# An antibody Fv interface with ribonuclease VapC

The target is ribonuclease VapC from Actinomycetota: MTTAAQTRPVLVDTNVASYMLVRSGEQRALWSEHLLGRVLVIAVQTRVELLALPLTNNWGERKANRLVETLEGLPVVPVDVEVQQRYVALSAWGRRTGHAIGQPAQVADRWIAATALAHDLELATQDGHFDGIPDLKRLPAV

The starting Fv, with its heavy (HC) and light (LC) chains each numbered sequentially, is: VH: EVKLEESGGGLVQPGGSMKLSCAASGFSFSSFLMDWVRQSPEKGLEWVAEIKFKSLNYATNYAESVKGRFTISRDDSRSVVYLQMNNLKPEDTGIYYCTGIRFAYWGQGTTLTVSS VL: DIVLTQSPASLAVSLGQRATISCRASESLEKDGENELNWFQQKAGQPPKFLIYAASQLFSGVPARFSGSGSGTDFSLIIHPVEEDDTAVYFCQQALTTPLTFGGGTKLEIK

Computed backbone of the complex, before any changes:
């Protein structure tokens, strides 16, 4: 018997997090249903990208404050030594194998993948750049 | 299990055209760049062309000896890479290999013979 | 273009002994602390098989009797102990810049 079931967290990428926290519509509904009952976490990279939205899109103060409050309730996986090591390894692997994740433009996704790999988290994403990365556990897309 | 299967080789006269195909399976095809490599007794192994993936707009690179005559392309929905070869010369004769995951895996090859 | 020169062109080695195959590059293959040099084995009638990447790293499933060493412009493939199944042509290949280039090959025979 468990008094509190330990649900392994799901790491959501920036797009999925945006659908659930910032945007509305069909994608939000689909991802909310898909992730029902799961504890959600984000990478530092995703937190920074979301926090930048009010500044880059000139949001009003009320909307910006609501986002900040929502993000304060969302656990963030830190960039520890293990995440850094996985990022470096992933960068080298992608260059050697010709995988898209190794491209210079994929820095953001590389940090997200490294976070998932370092902490053995399932990654919720619609992005094909994460396909074919060894040991990366992906939640099926919606 | 990664599998690569080339097809489309054969006998062609100088100046002719031929299109090679390579069917890929067992890996995340659309996330990796793909290459063609050819082999002949006279020149050994020769890299021919590469094609990248969607996020780089399928950018291509070619060996100088084939530039302007050969076109590499891919269809990610079918997991196939192609090599269109025009204005063929006798020196293009050889076994053409499709390679994946940056030469980690090779097909069995398909033979092109350019001869009158 | 980076030229890769292999030596010897052919080599005959007794069963159980050491085979050493050299590859020399016309310019350094080092980038970001790694050497961009691969080794391949090709048996008669078969496509090349990937053996070693980054000069010294064994590809998955390759027997430990294969090893690679070297840096910069000078590299070696070492097979020890040599087995009958190792009869093949061995190629080095640089992965640093396009056009990607291959060595001319070294034929290994078992005495």
């Amino acid at each position: 018997m468990t008094t509190a079931a330990q649900t392994r967290p799901v790491l959501v990428d920036t797009n999925v997090a945006s659908y659930m926290l910032v945007r509305s519509g069909e994608q939000r509904a689909l991802w909310s249903e898909h992730l029902l009952g799961r504890v959600l976490v984000i990478a530092v990279q995703t937190r920074v990208e979301l926090l930048a939205l009010p500044l880059t899109n000139n949001w009003g103060e009320r909307k910006a404050n609501r986002l900040v409050e929502t993000l304060e309730g969302l656990p963030v996986v830190p960039v520890d030594v293990e995440v850094q090591q996985r990022y470096v390894a992933l960068s080298a692997w992608g260059r050697r194998t010709g995988h898209a994740i190794g491209q210079p433009a994929q820095v953001a996704d590389r940090w997200i993948a490294a976070t998932a790999l370092a902490h053995d988290l399932e990654l919720a994403t619609q992005d094909g750049h994460f396909d074919g990365i060894p040991d990366l556990k992906r939640l099926p897309a919606v | 299990e990664v599998k690569l299967e080339e097809s489309g080789g054969g006998l062609v006269q100088p100046g002719g055209s031929m299109k090679l195909s390579c069917a890929a399976s067992g890996f995340s095809f659309s996330s990796f760049l793909m290459d063609w490599v050819r082999q002949s007794p006279e020149k050994g192994l020769e890299w021919v062309a590469e094609i990248k993936f969607k996020s780089l707009n399928y950018a291509t690179n070619y060996a100088e000896s084939v530039k302007g005559r050969f076109t590499i392309s891919r269809d990610d929905s079918r997991s196939v890479v192609y090599l269109q070869m025009n204005n063929l010369k006798p020196e293009d004769t050889g076994i053409y290999y499709c390679t994946g995951i940056r030469f980690a895996y090779w097909g069995q090859g398909t033979t092109l013979t350019v001869s009158s | 273009d980076i030229v890769l020169t292999q030596s010897p062109a052919s080599l005959a080695v007794s069963l159980g002994q050491r085979a050493t195959i050299s590859c020399r590059a016309s310019e350094s293959l080092e980038k970001d602390g790694e050497n961009e040099l691969n080794w391949f084995q090709q048996k008669a009638g078969q496509p090349p098989k990937f053996l070693i990447y980054a000069a010294s790293q064994l590809f998955s499933g390759v027997p430990a009797r294969f090893s690679g060493s070297g840096s910069g412009t000078d590299f070696s493939l070492i097979i020890h102990p040599v087995e009958e199944d190792d009869t093949a042509v061995y190629f080095c290949q640089q992965a640093l810049t396009t056009p990607l280039t291959f060595g001319g090959g070294t034929k290994l025979e078992i005495k």

All structures and binding effects described here are computed, and none has been measured.

## The target segment from W93 to Q103

When HC F32T+L33N is introduced into the starting design, our first baseline, predicted binding is greatly weakened. In CDR-H1, F32 rests against target W93, T97 and H99, while HC L33 covers target G98 and shares a backbone hydrogen bond with it. The mutant cannot be placed reliably on the target. Small polar side chains probably cannot replace this hydrophobic packing, though the two effects are not separated.

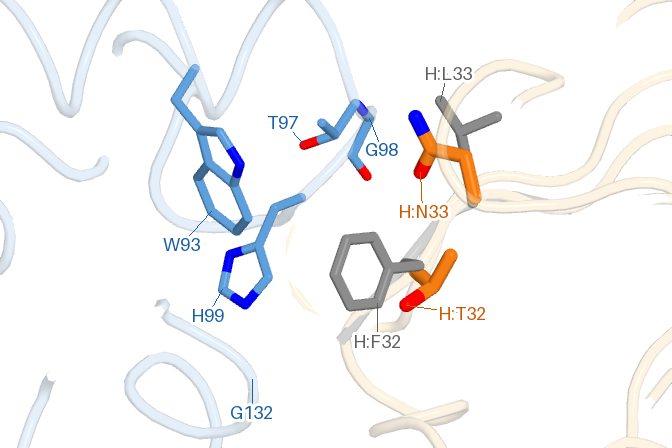
HC F32T+L33N is overlaid on the baseline pose near target W93, T97, G98 and H99, with old side chains gray, new ones orange and target residues blue. The close-ups each come from a single predicted structure, whose polar contacts are dashed; the description keeps to bonds found in a majority of the models.

With HC F53P+I101V in place, the binder is predicted to fall far short of the baseline. F53 in CDR-H2 lies against target H99, A100 and Q103, and I101 in CDR-H3 meets target T97. No dependable pose emerges for the mutant. Proline removes an aromatic ring and constrains the backbone, while valine shortens a hydrophobic side chain, so either could contribute.

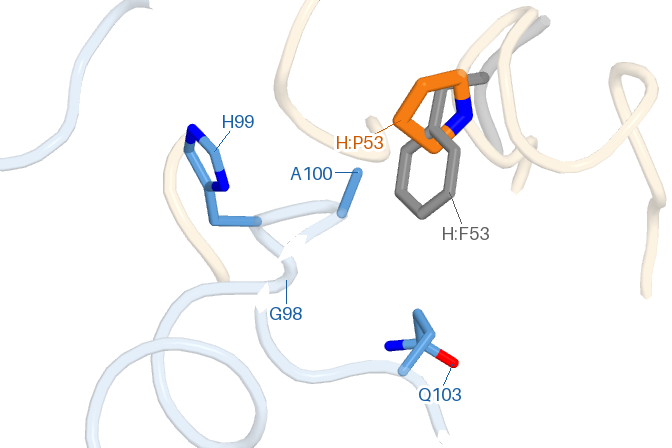
HC F53P is shown with target G98, H99, A100 and Q103.

The modelled complex with the LC Y53W mutant is much less tight than that of the baseline. LC Y53, a framework residue, leans on target R96, and aromatic rings often suit the flat end of an arginine. Tryptophan is also aromatic, but its larger ring may not fit here. The mutant's position is too uncertain to confirm this.

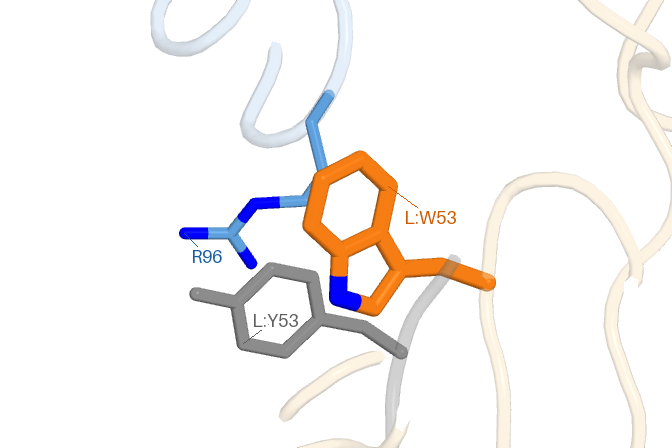
LC Y53W is shown beside target R96.

The LC Y53Q mutant shows poorer predicted binding, though the loss is smaller than with tryptophan. Glutamine offers target R96 no ring, and again the binding mode is unresolved. Together, the two mutants suggest that this site prefers an aromatic side chain of about tyrosine's size.

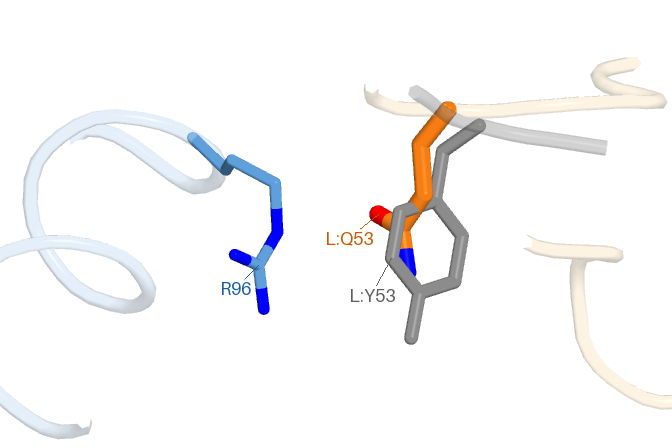
LC Y53Q is shown beside target R96.

## Heavy-chain contacts at target H129, G132 and T97

Relative to the baseline, HC S28G+S55N sharply weakens the predicted association. HC S28 touches target D131 and hydrogen bonds to the backbone of target G132, while HC S55 sits against target H129 and hydrogen bonds to it. The new contacts cannot be assigned with confidence. Glycine may loosen CDR-H1, or asparagine may be too large for the space beside the histidine.

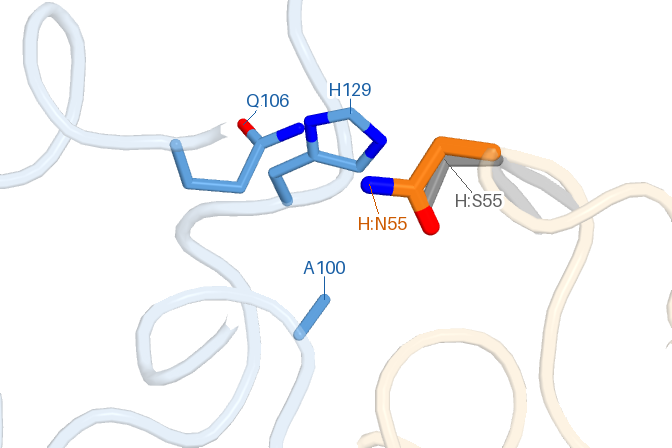
HC S55N is shown with target A100, Q106 and H129.

Introduced into the baseline, HC I101M produces a gain in predicted binding. Isoleucine packs against target T97, whereas methionine only grazes it, and the neighbouring HC R102 loses its packing with target R96. These contacts do not explain the gain, although a flexible, unbranched side chain might sit more comfortably in the loop. This mutant becomes the baseline.

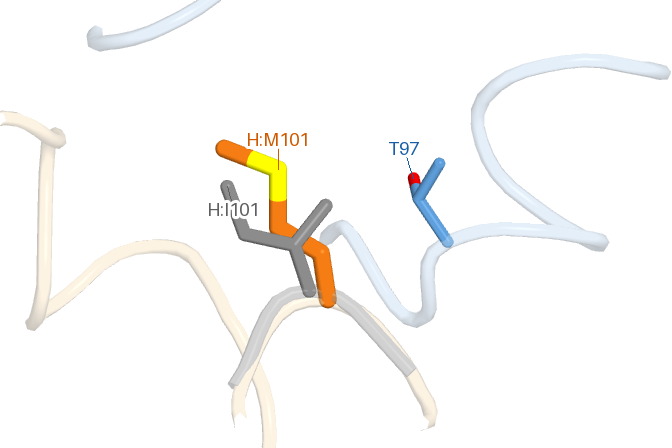
HC I101M is shown beside target T97.

## Around target R95

When HC A104Q + LC K31Y is introduced, predicted binding improves. Neither original residue has a lasting contact with the target. Now HC Q104 brushes target R96 and T97, LC Y31 lies against target R95, and LC E36 gains a salt bridge to that same arginine. Exchanging a positive lysine for a ring plausibly suits the arginine, but neither mutation is tested alone. Both are carried forward.

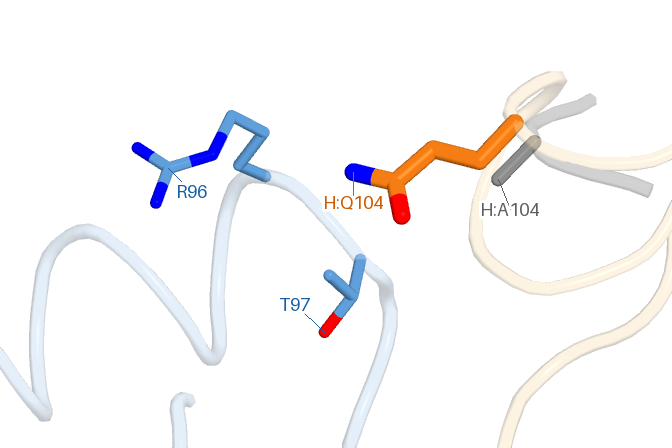
HC A104Q is shown with target R96 and T97.

With LC E36Q in place, the binder is predicted to outbind the baseline. The salt bridge to target R95 becomes a hydrogen bond from a neutral amide. A charge pair is not automatically the better choice, because a carboxylate is costly to remove from water. Glutamine may keep the contact at a lower cost, and it joins the baseline.

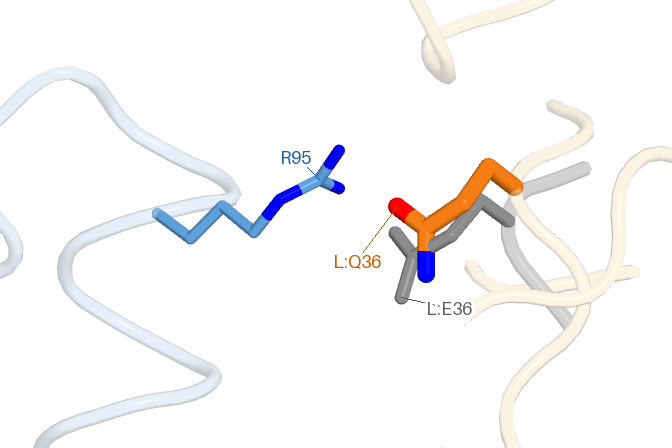
LC E36Q is shown beside target R95.

The HC S31N + LC Q36Y mutant is predicted to form a far weaker complex than the baseline. HC N31 keeps the serine's packing against target H99 and its hydrogen bonds to the backbone of target A100, G128 and D131, and adds contact with target H129. LC Y36 still hydrogen bonds to target R95. Elsewhere, HC S28 loses its bond to target G132, but the contacts give little explanation for so large a drop. Neither mutation is kept.

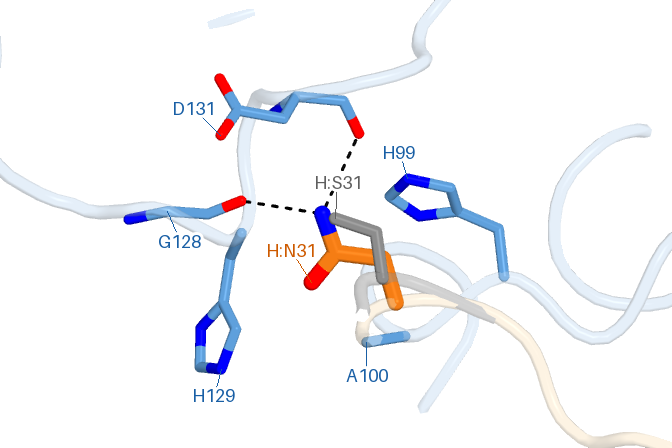
HC S31N is shown with target H99, A100, G128, H129 and D131.

## Along CDR-H1

The HC S28A+S31N mutant shows essentially unchanged binding in the model. HC A28 still touches target D131 but lacks the hydrogen bond to target G132, and HC N31 again adds target H129 to its contacts. Both the asparagine and the missing bond are therefore tolerable in this combination, which points to the bulky LC Y36 as the likelier problem in the previous mutant. The baseline stays as it is.

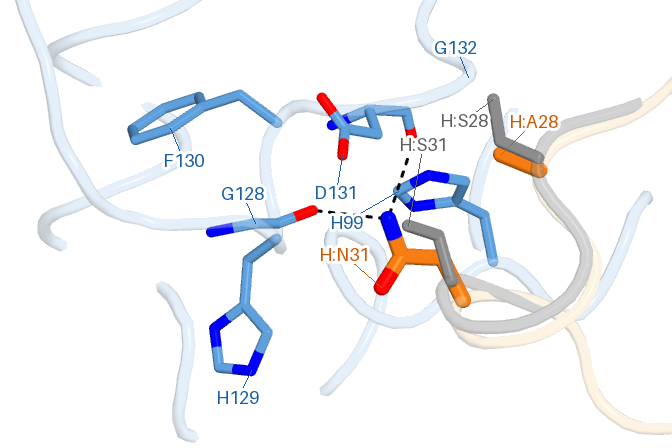
HC S28A+S31N is shown with target H99, G128, H129, D131 and G132.

Compared with the baseline, HC S28I weakens the computed association. Isoleucine packs against target D131 and G132 but gives up the serine's hydrogen bond, while LC A95 gains a backbone hydrogen bond to target R95. Since the alanine-containing mutant loses the same bond at no net cost, a branched hydrophobic group beside the target's aspartate may be the greater difficulty.

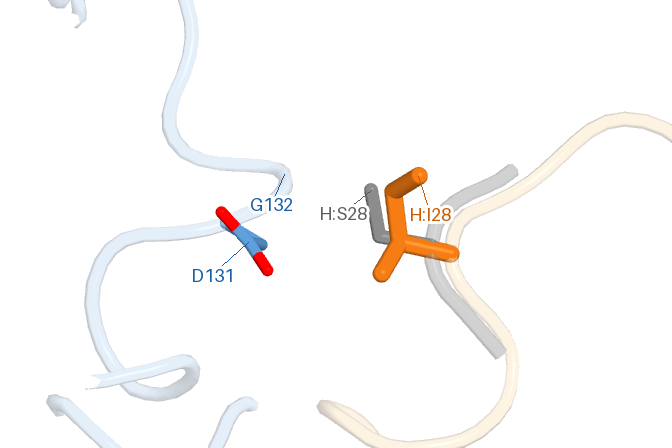
HC S28I is shown with target D131 and G132.

Introduced into the baseline, HC L33N+M101G produces a large loss in predicted binding. HC L33 packs and hydrogen bonds at target G98, while HC M101 makes only glancing contact with target R96 and T97. The mutant has no well-defined placement. Both mutants containing HC L33N fare badly, which suggests that the leucine matters, but a glycine could also destabilize CDR-H3.

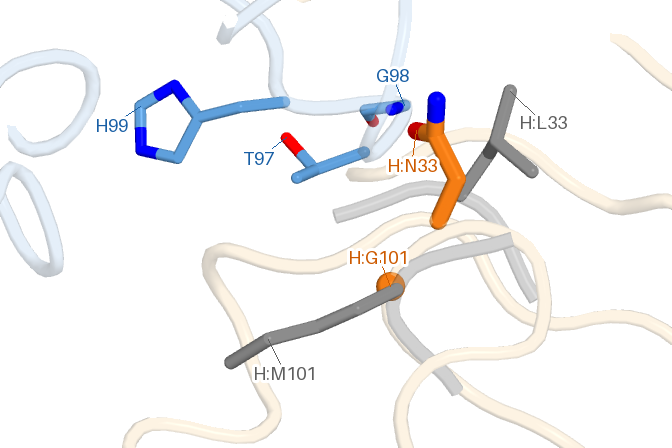
HC L33N+M101G is overlaid on the baseline pose near target T97, G98 and H99.

When HC F32N is introduced alone, predicted binding is greatly weakened. The phenylalanine spans target W93, T97 and H99, and with asparagine in its place no convincing pose remains. This mutation isolates the importance of HC position 32. A small amide probably cannot supply the broad nonpolar face that suits the target's tryptophan and histidine rings.

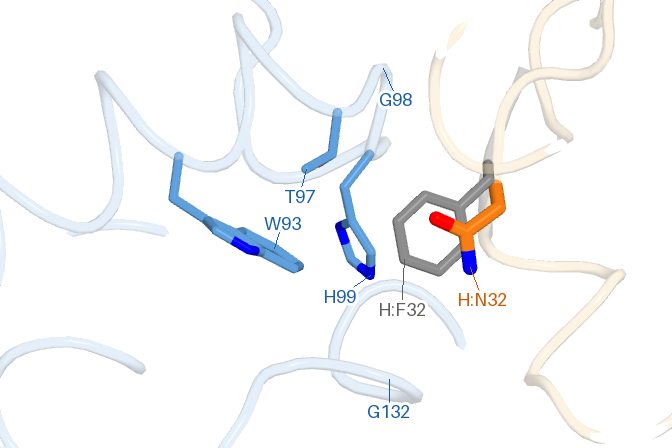
HC F32N is overlaid on the baseline pose near target W93, T97 and H99.

## CDR-H2 and the other contact loops

With HC F53D + LC L96F in place, the binder is predicted to roughly match the baseline. The packing of HC F53 against target H99, A100 and Q103 gives way to faint aspartate contacts with target A100 and H129. Meanwhile, HC K52 gains a hydrogen bond to target Q103, and HC S55 gains one to target Q106. LC position 96 keeps its backbone hydrogen bond to target R95. The new polar contacts may offset the lost packing, but the mutations are not carried forward.

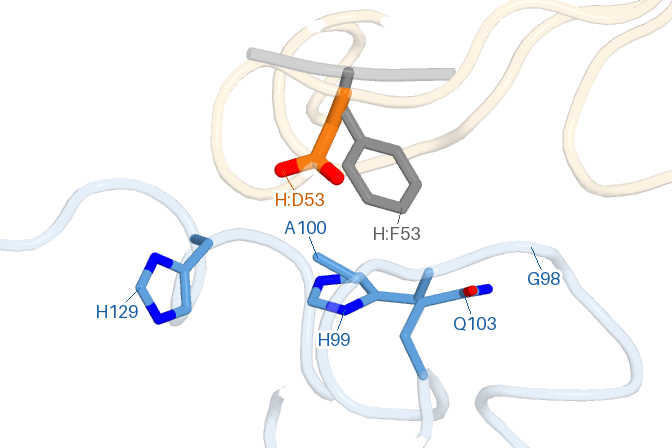
HC F53D is shown with target H99, A100, Q103 and H129.

The modelled complex with the HC S55L mutant is much less tight than the baseline complex. The serine packs against target H129 and hydrogen bonds to it, whereas the leucine mutant yields no trustworthy pose. Leucine is larger and has no hydroxyl. A need for a small polar residue would also fit the earlier mutant containing HC S55N.

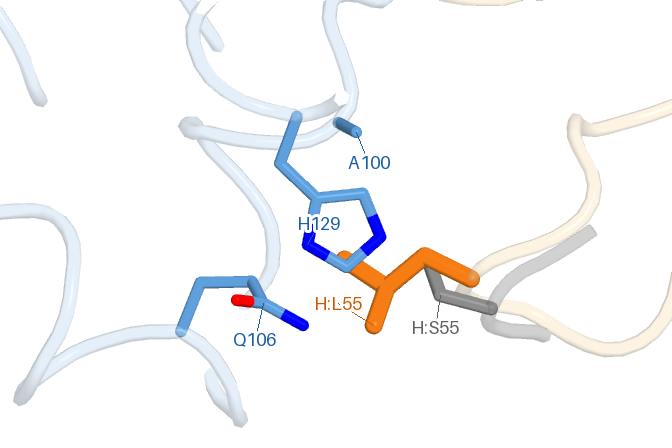
HC S55L is overlaid on the baseline pose near target A100, Q106 and H129.

The HC L56A + LC L96V mutant shows better predicted binding. HC A56 only just reaches target Q103, against which the leucine packs. In CDR-L3, V96 keeps the backbone hydrogen bond to target R95, and LC A95 adds its own. Smaller side chains may let the loops settle more favorably, although the added bond also appears with HC S28I and so does not guarantee a gain. Both mutations enter the baseline, with their separate contributions unknown.

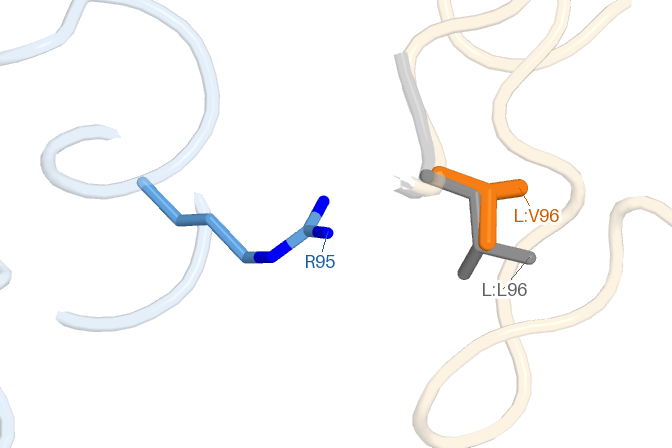
LC L96V is shown beside target R95.

Relative to this baseline, HC S28I+R102K weakens the predicted association. HC I28 again trades the hydrogen bond to target G132 for packing. HC K102 contacts target R96, T97 and G98, where the arginine contacts only T97. The loss resembles that of HC S28I alone, so the lysine's own effect is unclear despite its wider reach. Neither mutation is kept.

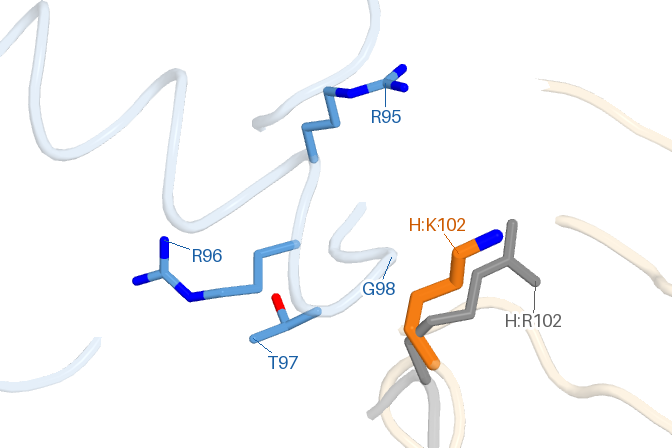
HC R102K is shown with target R95, R96, T97 and G98.

## The interface as a whole

The best design overall carries HC L56A+I101M+A104Q and LC K31Y+E36Q+L96V. It has a confidently modelled interface and is predicted to bind far better than the starting Fv.

Its sequence is: VH: EVKLEESGGGLVQPGGSMKLSCAASGFSFSSFLMDWVRQSPEKGLEWVAEIKFKSANYATNYAESVKGRFTISRDDSRSVVYLQMNNLKPEDTGIYYCTGMRFQYWGQGTTLTVSS VL: DIVLTQSPASLAVSLGQRATISCRASESLEYDGENQLNWFQQKAGQPPKFLIYAASQLFSGVPARFSGSGSGTDFSLIIHPVEEDDTAVYFCQQAVTTPLTFGGGTKLEIK

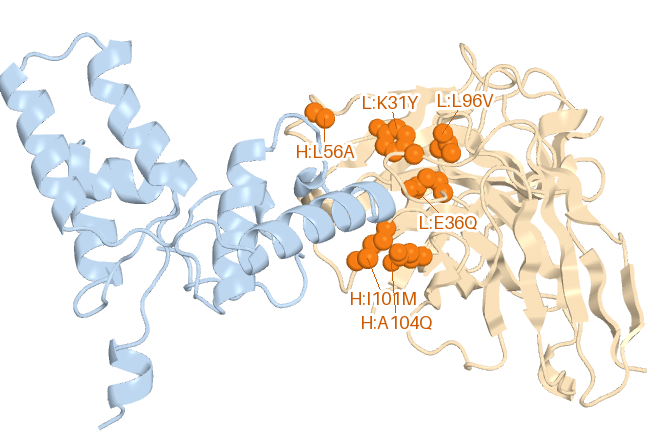
The final complex is shown with the target pale blue, the binder pale orange and the side chains that differ from the start as orange spheres.

The predictions favor a heavy chain that keeps hydrophobic packing against the target segment from W93 to H99. The clearest case is phenylalanine at HC 32, with less direct support for leucine at HC 33. Methionine is preferred to isoleucine at HC 101, although it makes little contact. Toward target G128 to G132, small side chains are favored, with serines at HC 28, 31 and 55, and HC S28A+S31N is tolerated as a pair. HC F53 adds packing, but its ring appears dispensable in a mutant that gains hydrogen bonds nearby.

For the light chain, the predictions favor meeting the target's arginines with rings and neutral hydrogen bond partners. Target R96 takes the tyrosine at LC 53, while target R95 takes a tyrosine at LC 31, a glutamine at LC 36 and the backbone of LC 95 and 96.

The changes to avoid, by these predictions, are small polar residues at HC 32, bulky aliphatic ones at HC 28 or 55, and tryptophan or glutamine at LC 53. Asparagine at HC 33 or 55, proline at HC 53, glycine at HC 28 or 101 and tyrosine at LC 36 are also suspect, though each is seen only alongside another mutation.